# Side-chain changes in a minibinder against an IS66 transposase domain protein

The target is a transposase IS66 C-terminal domain-containing protein from Eubacteriales; the sequence used may be a single domain of it. Its site is largely helical, with nonpolar side chains interspersed with polar and charged ones.

Target sequence: MIDTINGAKTSAIIYSIVETAKANHLKPFAYVQYLLEEIPKHMEDKDRSFLEDLLPWSEKLPAEIRKG

Starting binder, 77 residues in three helices: MEEEEIRAFLEFTYLFATSGDPEEYKKFKKELMKILAKLFKEMAKDGELSPKVAKKIDKAFKKIFKKVIKKIKKKKQ

A model of the two together, with the target as the first chain:
Amino acid sequence: MIDTINGAKTSAIIYSIVETAKANHLKPFAYVQYLLEEIPKHMEDKDRSFLEDLLPWSEKLPAEIRKG
Amino acid sequence: MEEEEIRAFLEFTYLFATSGDPEEYKKFKKELMKILAKLFKEMAKDGELSPKVAKKIDKAFKKIFKKVIKKIKKKKQ
């Protein structure tokens, strides 16, 4: 988990997020901002399944972070 | 694989948010968004990142994530 972040080049992780957001027709800056704001709302939850809804290809992402 | 890296970032962010230190999460958010804004500004000007700029941005991201990982490991002790 954090070993993946620790062992991987951090710029590669950020670039992957940005490029994947672009490929899924998201505004990359808005997407990252949305992730950072949304995840803490679930910090009382034991269930991490909501993370699947935050992936760039999720259809549950809000219209405001989508391009066009 | 890009999917694994994205999942790792999401899980890392969740772990940090659940660490119970909202002031540190707020700082991380601010610093990450600042570096990301700088990245987009540089990419918009050059179309591609030069190795020098890419190295500088990688160093900045690495510094932020390293600080957070250190705090998470500290809490687990």

All structures and binding outcomes described here come from computation, and none has been measured. Each variant changes two binder residues in the best design so far and is compared with it. Changes are carried forward only where stated.

## Variant 1: phenylalanine 9 to tyrosine, alanine 17 to glutamate

The predicted verdict on this pair is much worse binding. In the binder's first helix, Phe9 originally lies against target Ile14, Ile17 and Leu35, and Ala17 against target Pro40. The variant cannot be placed reliably on the target. Both changes bring polar groups to nonpolar surfaces, so either could be responsible.

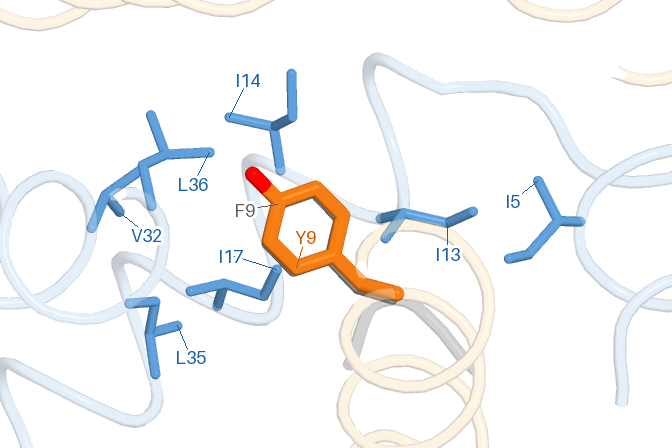
Phenylalanine 9 to tyrosine, with the old side chain gray, the new one orange, and target residues including Ile14, Ile17 and Leu35 blue. Dashes in these pictures mark polar contacts in a single prediction; a bond that most other predictions lack is treated as absent in the text.

## Variant 2: glutamate 3 to glycine, alanine 37 to valine

These changes seem not to matter for predicted binding. Gly3 gives up most of the glutamate's contact with target Trp57, while Val37, in the second helix, meets target Phe29 as alanine does. The contact from position 3 appears dispensable.

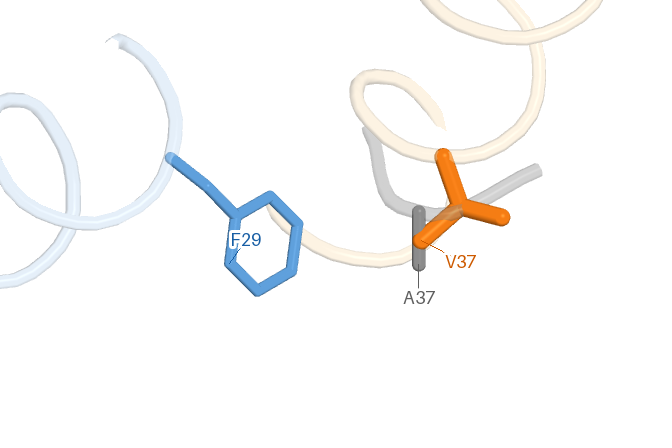
Alanine 37 to valine, beside target Phe29.

## Variant 3: arginine 7 to lysine, phenylalanine 9 to leucine

Once these changes are introduced, the design is expected to bind more weakly. Lys7 preserves the salt bridge to target Glu52 and the contact with target Leu55. Leu9 keeps target Ile17 but loses Ile14 and Leu35, suggesting that it underfills the space the ring occupies.

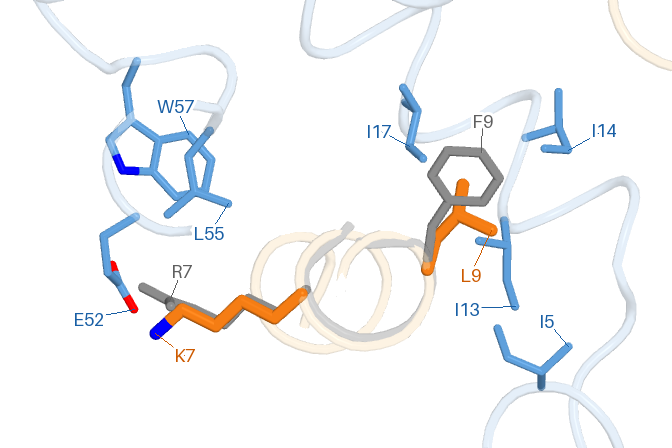
Arginine 7 to lysine and phenylalanine 9 to leucine, with target Ile14, Ile17, Glu52 and Leu55.

## Variant 4: alanine 17 to phenylalanine, phenylalanine 61 to histidine

With this pair, computed affinity falls sharply. Phe17 keeps target Pro40 and reaches target Met43, which binder Thr18 no longer touches. In the third helix, His61 exchanges target Ser11 and Ile14 for Thr10. Crowding at 17 and lost nonpolar contact at 61 are both plausible costs.

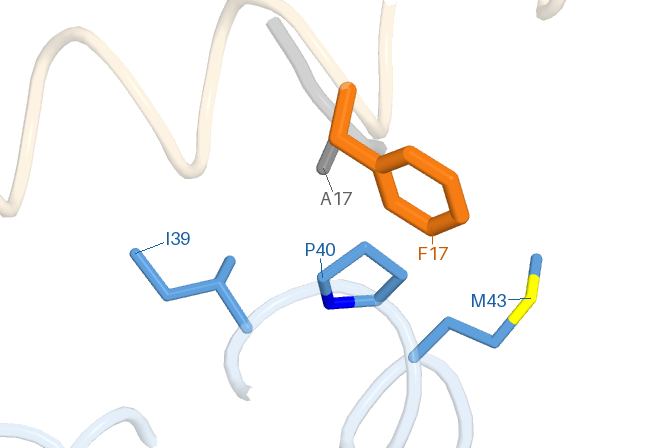
Alanine 17 to phenylalanine, with target Ile39, Pro40 and Met43.

## Variant 5: phenylalanine 9 to tyrosine, glutamate 11 to tryptophan

Modelled binding is greatly worsened. Tyr9 retains target Ile17 and Leu35 but loses Ile14. Trp11 adds target Arg48 and Leu51 to the glutamate's contact with Met1, while binder Glu5 stops resting against target Ile13 and Ser16. The wider reach of tryptophan does not rescue the pair.

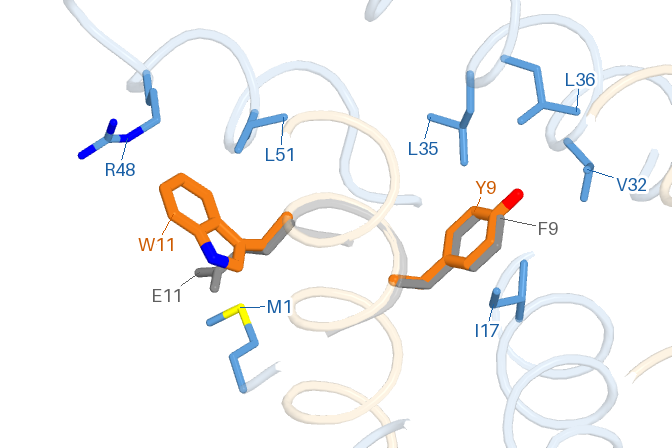
Phenylalanine 9 to tyrosine and glutamate 11 to tryptophan, with target Met1, Ile17, Leu35, Arg48 and Leu51.

## Variant 6: leucine 10 to valine, alanine 17 to phenylalanine

This pair seems to hurt predicted binding. Val10 keeps the leucine's partners, target Leu35, Leu51 and Leu55, although valine generally suits a helix less well. Phe17 spreads beyond target Pro40 to Ile39 and Met43, and binder Thr18 again loses its contact, consistent with crowding.

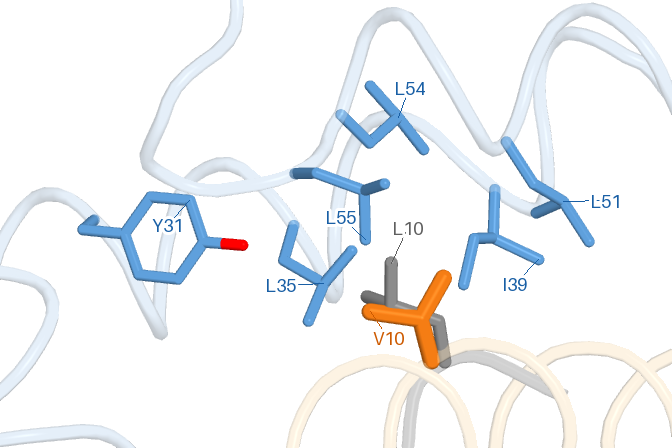
Leucine 10 to valine, among target Leu35, Leu51 and Leu55.

## Variant 7: threonine 18 to alanine, alanine 37 to leucine

After these changes, the modelled binder is neither tighter nor weaker. Ala18 only grazes the threonine's partner, target Met43, but binder Tyr14 picks up that contact and may compensate. Leu37 stays against target Phe29.

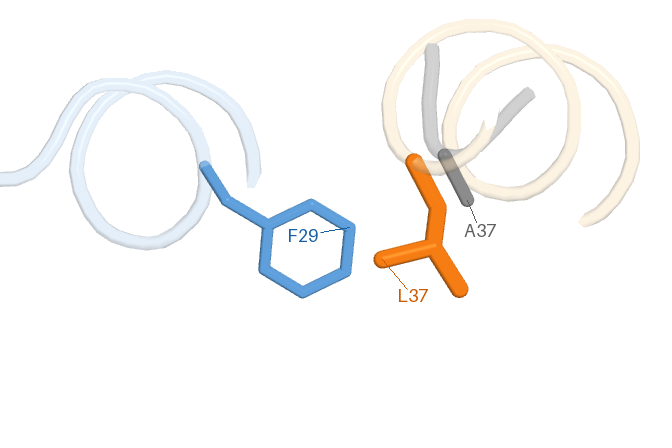
Alanine 37 to leucine, beside target Phe29.

## Variant 8: alanine 17 to leucine, alanine 37 to tyrosine

With both alanines enlarged, predicted affinity drops steeply. Leu17 touches target Ile39 as well as Pro40, Tyr37 remains on target Phe29, and binder Tyr25 loses its packing against target Leu36. Bulk at 17 is again suspect, though the large ring at 37 may contribute.

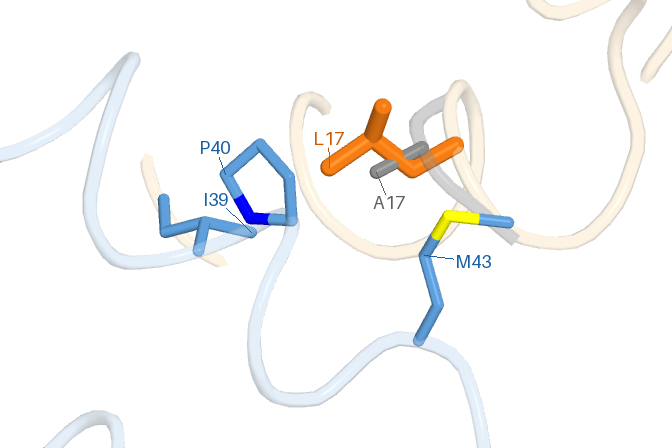
Alanine 17 to leucine, with target Ile39, Pro40 and Met43.

## Variant 9: phenylalanine 9 to tyrosine, lysine 29 to tyrosine

The computed verdict is worse binding. Tyr9 here keeps target Ile14, Ile17 and Leu35. Tyr29, in the second helix, retains the lysine's contact with target Leu36 and adds hydrogen bonds to target Gln33 and Glu37. The contacts do not explain the decline; burying a hydroxyl at position 9 might.

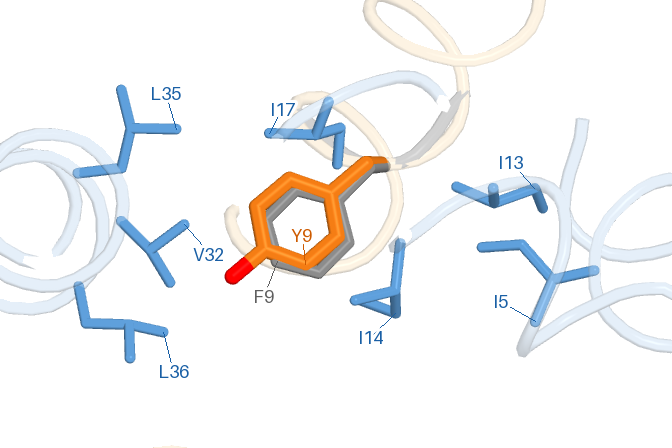
Phenylalanine 9 to tyrosine, among target Ile14, Ile17 and Leu35.

## Variant 10: leucine 36 to phenylalanine, alanine 54 to methionine

The pair appears to make little difference to modelled binding. Binder Phe36 keeps target Val32 and trades Phe29 for Ile14 and Val18. In the third helix, Met54 settles against target Tyr15, which alanine hardly reaches. The added contact brings no evident benefit.

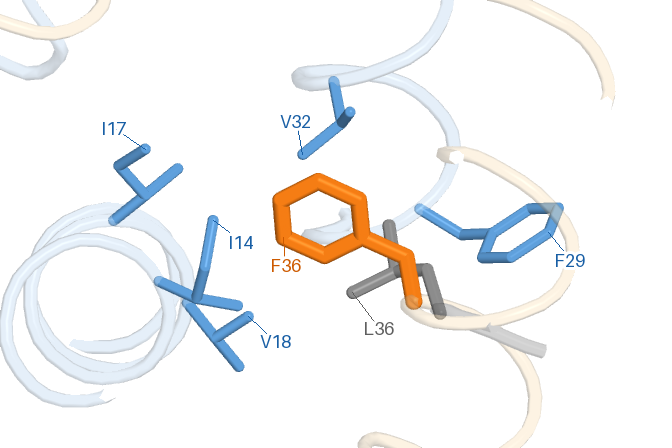
Leucine 36 to phenylalanine, with target Ile14, Val18, Phe29 and Val32.

## Variant 11: isoleucine 6 to phenylalanine, phenylalanine 12 to tyrosine

Once these changes are made, the design becomes a far weaker binder in the prediction. Phe6 keeps target Ile17 and Pro56 but exchanges Thr20 for Tyr31 and Leu55. Tyr12 touches target Ile2 in addition to Ile5. Binder Phe9 loses target Leu35, so the larger neighbours may disturb the seating of the first helix.

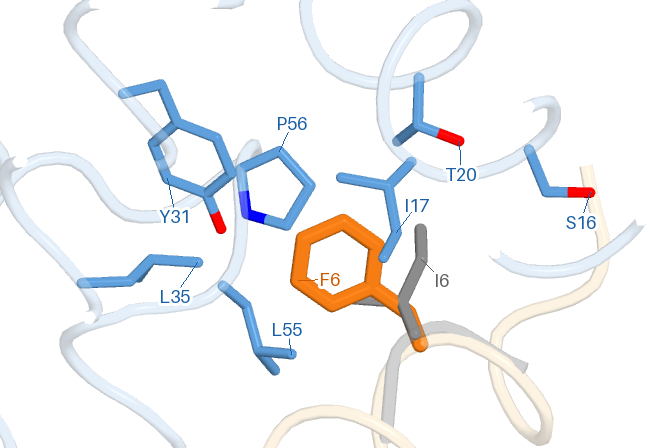
Isoleucine 6 to phenylalanine, with target Ile17, Thr20, Tyr31, Leu55 and Pro56.

## Variant 12: phenylalanine 9 to leucine, leucine 36 to methionine

With this pair, expected affinity falls. Binder Met36 preserves the contacts with target Phe29 and Val32, though binder Ala37 loses the former. Leu9 again holds only target Ile17, letting go of Ile14 and Leu35, which supports the inference that leucine is too small here.

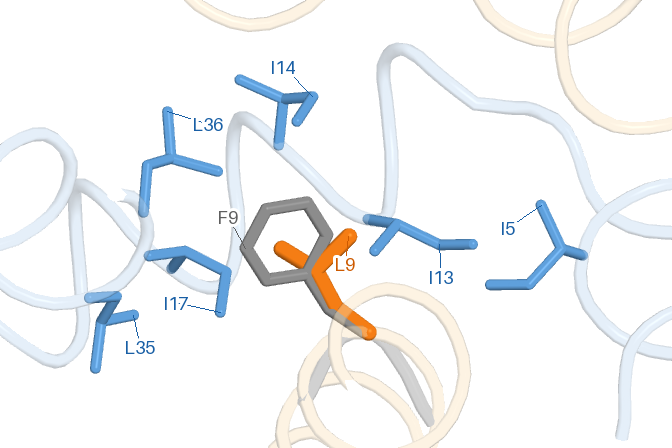
Phenylalanine 9 to leucine, with target Ile14, Ile17 and Leu35.

## Variant 13: phenylalanine 12 to methionine, isoleucine 69 to alanine

Predicted binding holds steady. Met12 takes over the ring's contact with target Ile5, while Ala69, in the third helix, loses target Asn6 and finds no lasting partner. A flexible nonpolar side chain seems sufficient at 12.

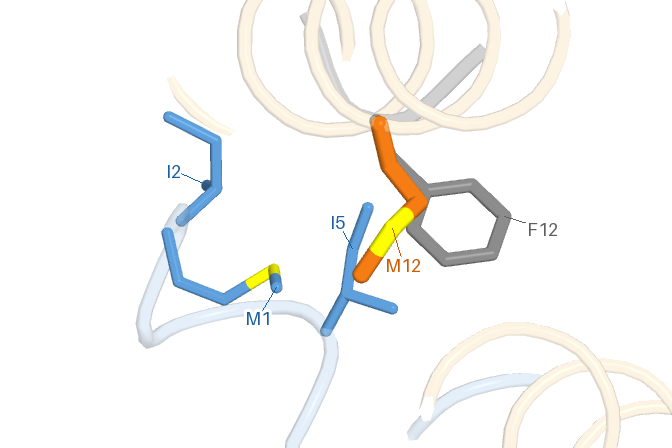
Phenylalanine 12 to methionine, with target Met1, Ile2 and Ile5.

## Variant 14: threonine 18 to glutamine, phenylalanine 40 to isoleucine

These changes seem to help predicted binding, and both are carried forward. Gln18 still meets target Met43, and Ile40, in the second helix, still meets target Val18, Pro28 and Phe29. The gains lie nearby: binder Tyr14 reaches target Met43, and the binder's own Met43 reaches target Tyr15 and Val18. A smaller nonpolar residue at 40 may let the helix settle closer, but neither change is tested alone.

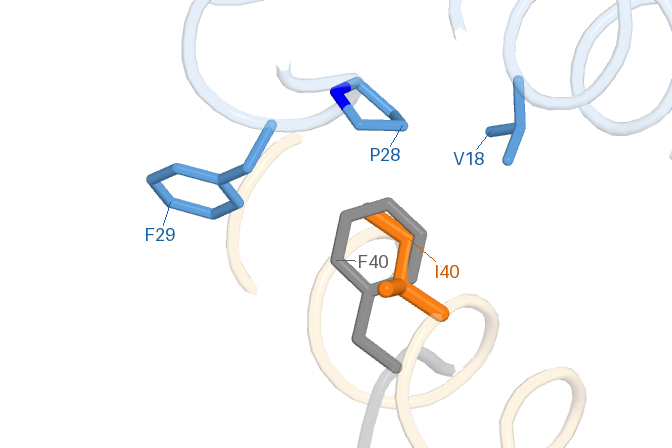
Phenylalanine 40 to isoleucine, with target Val18, Pro28 and Phe29.

## Variant 15: glutamate 5 to asparagine, isoleucine 57 to serine

Once this pair is introduced, the binder is predicted to bind more tightly, and it becomes the best design so far. Asn5 keeps the glutamate's contact with target Ile13 and hydrogen bond to target Ser16, without the charge. In the third helix, Ile57 has no stable target partner, and Ser57 only brushes target Phe29 and Gln33.

The binder also shifts on the target. Its Phe9 and Thr13 gain target Leu36 and its Leu10 gains target Ile39, while its Tyr14 and Ala17 leave target Met43 and its Tyr25 loses a hydrogen bond to the backbone of target Leu36. The benefit may come from this repositioning and cannot be assigned to either change.

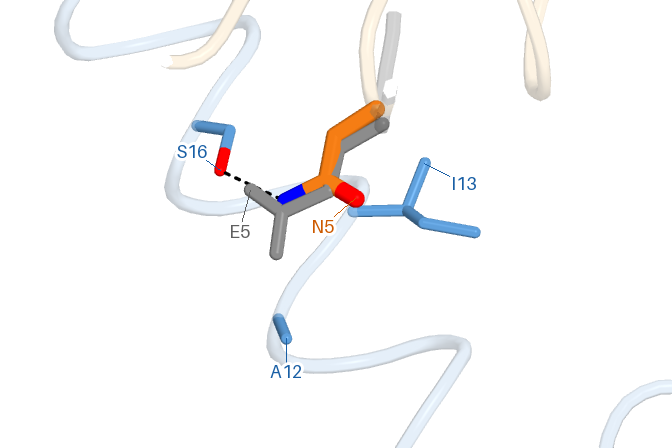
Glutamate 5 to asparagine, with target Ala12, Ile13 and Ser16.

## Variant 16: glutamate 2 to asparagine, lysine 38 to arginine

With these changes, computed affinity stays about where it was. Asn2, in the binder's opening loop, largely loses the glutamate's contact with target Ser16. Arg38, in the second helix, skims target Tyr15 as lysine does, and also Ser11. Both positions appear peripheral.

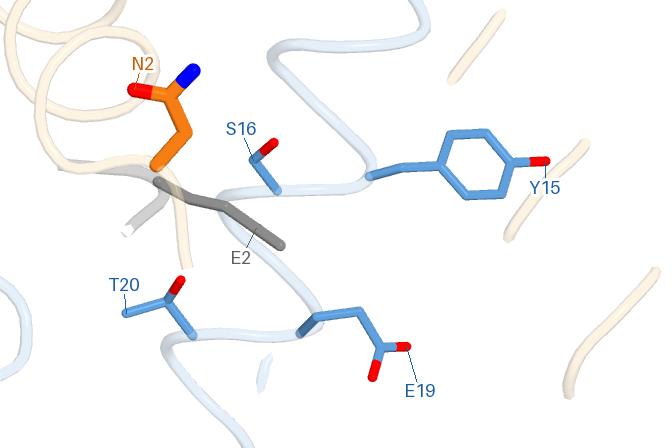
Glutamate 2 to asparagine, near target Tyr15, Ser16, Glu19 and Thr20.

## Variant 17: glutamate 2 to asparagine, leucine 32 to asparagine

The modelled verdict is far worse binding. Asn2 stays on target Ser16 and adds a hydrogen bond to it, but Asn32, in the second helix, scarcely reaches the leucine's partners, target Ile14 and Leu36. The binder moves, its Leu10 losing target Ile39 and its Thr13 losing target Leu36. Since Asn2 is tolerated in variant 16, the likelier cause is a polar amide replacing leucine on a nonpolar surface.

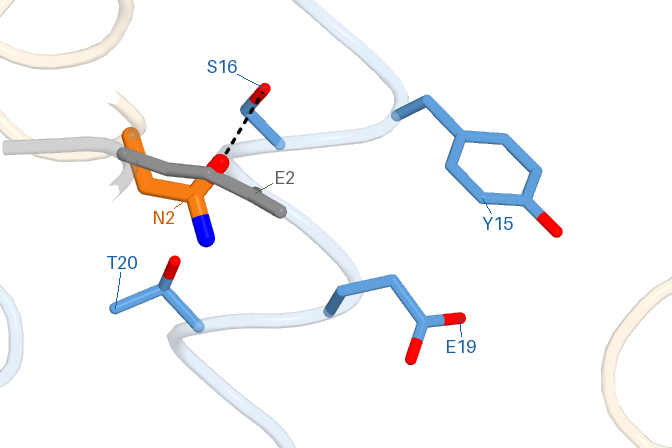
Glutamate 2 to asparagine, with target Ser16 and nearby Tyr15, Glu19 and Thr20.

## The final design and what the target favors

The best design overall is variant 15, which carries Asn5, Gln18, Ile40 and Ser57. It is predicted to bind far better than the start, with a confidently modelled interface.

Final sequence: MEEENIRAFLEFTYLFAQSGDPEEYKKFKKELMKILAKLIKEMAKDGELSPKVAKKSDKAFKKIFKKVIKKIKKKKQ

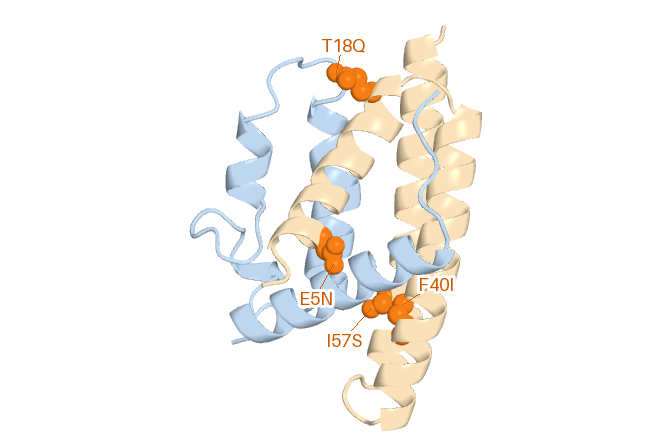
The final complex, with the target pale blue, the binder pale orange and side chains that differ from the start as orange spheres.

The predictions favor a closely fitted nonpolar face on the binder's first helix. Ile6 rests on target Ile17 and Pro56, Phe9 spans target Ile14, Ile17 and Leu35, Leu10 meets target Ile39, Leu51 and Leu55, and the small Ala17 sits against target Pro40. Polar contacts border this face: binder Asn5 hydrogen-bonds to target Ser16, and binder Arg7 and Glu11 form salt bridges with target Glu52 and Arg48, respectively.

On the second helix, the favored design uses aliphatic side chains, with Leu32 on target Ile14 and Leu36, and Ile40 on target Phe29. The third helix ends up on a different surface from where it starts, with binder Phe61 against target Phe29, Val32, Gln33 and Leu36, so tolerances seen before the shift may no longer hold.

The predictions disfavor tyrosine or leucine at binder position 9, bulky or charged residues at 17, a polar residue at 32 and possibly an aromatic ring at 6, although each inference rests on paired changes. They favor preserving the fit of the nonpolar core over enlarging side chains simply to touch more of the target.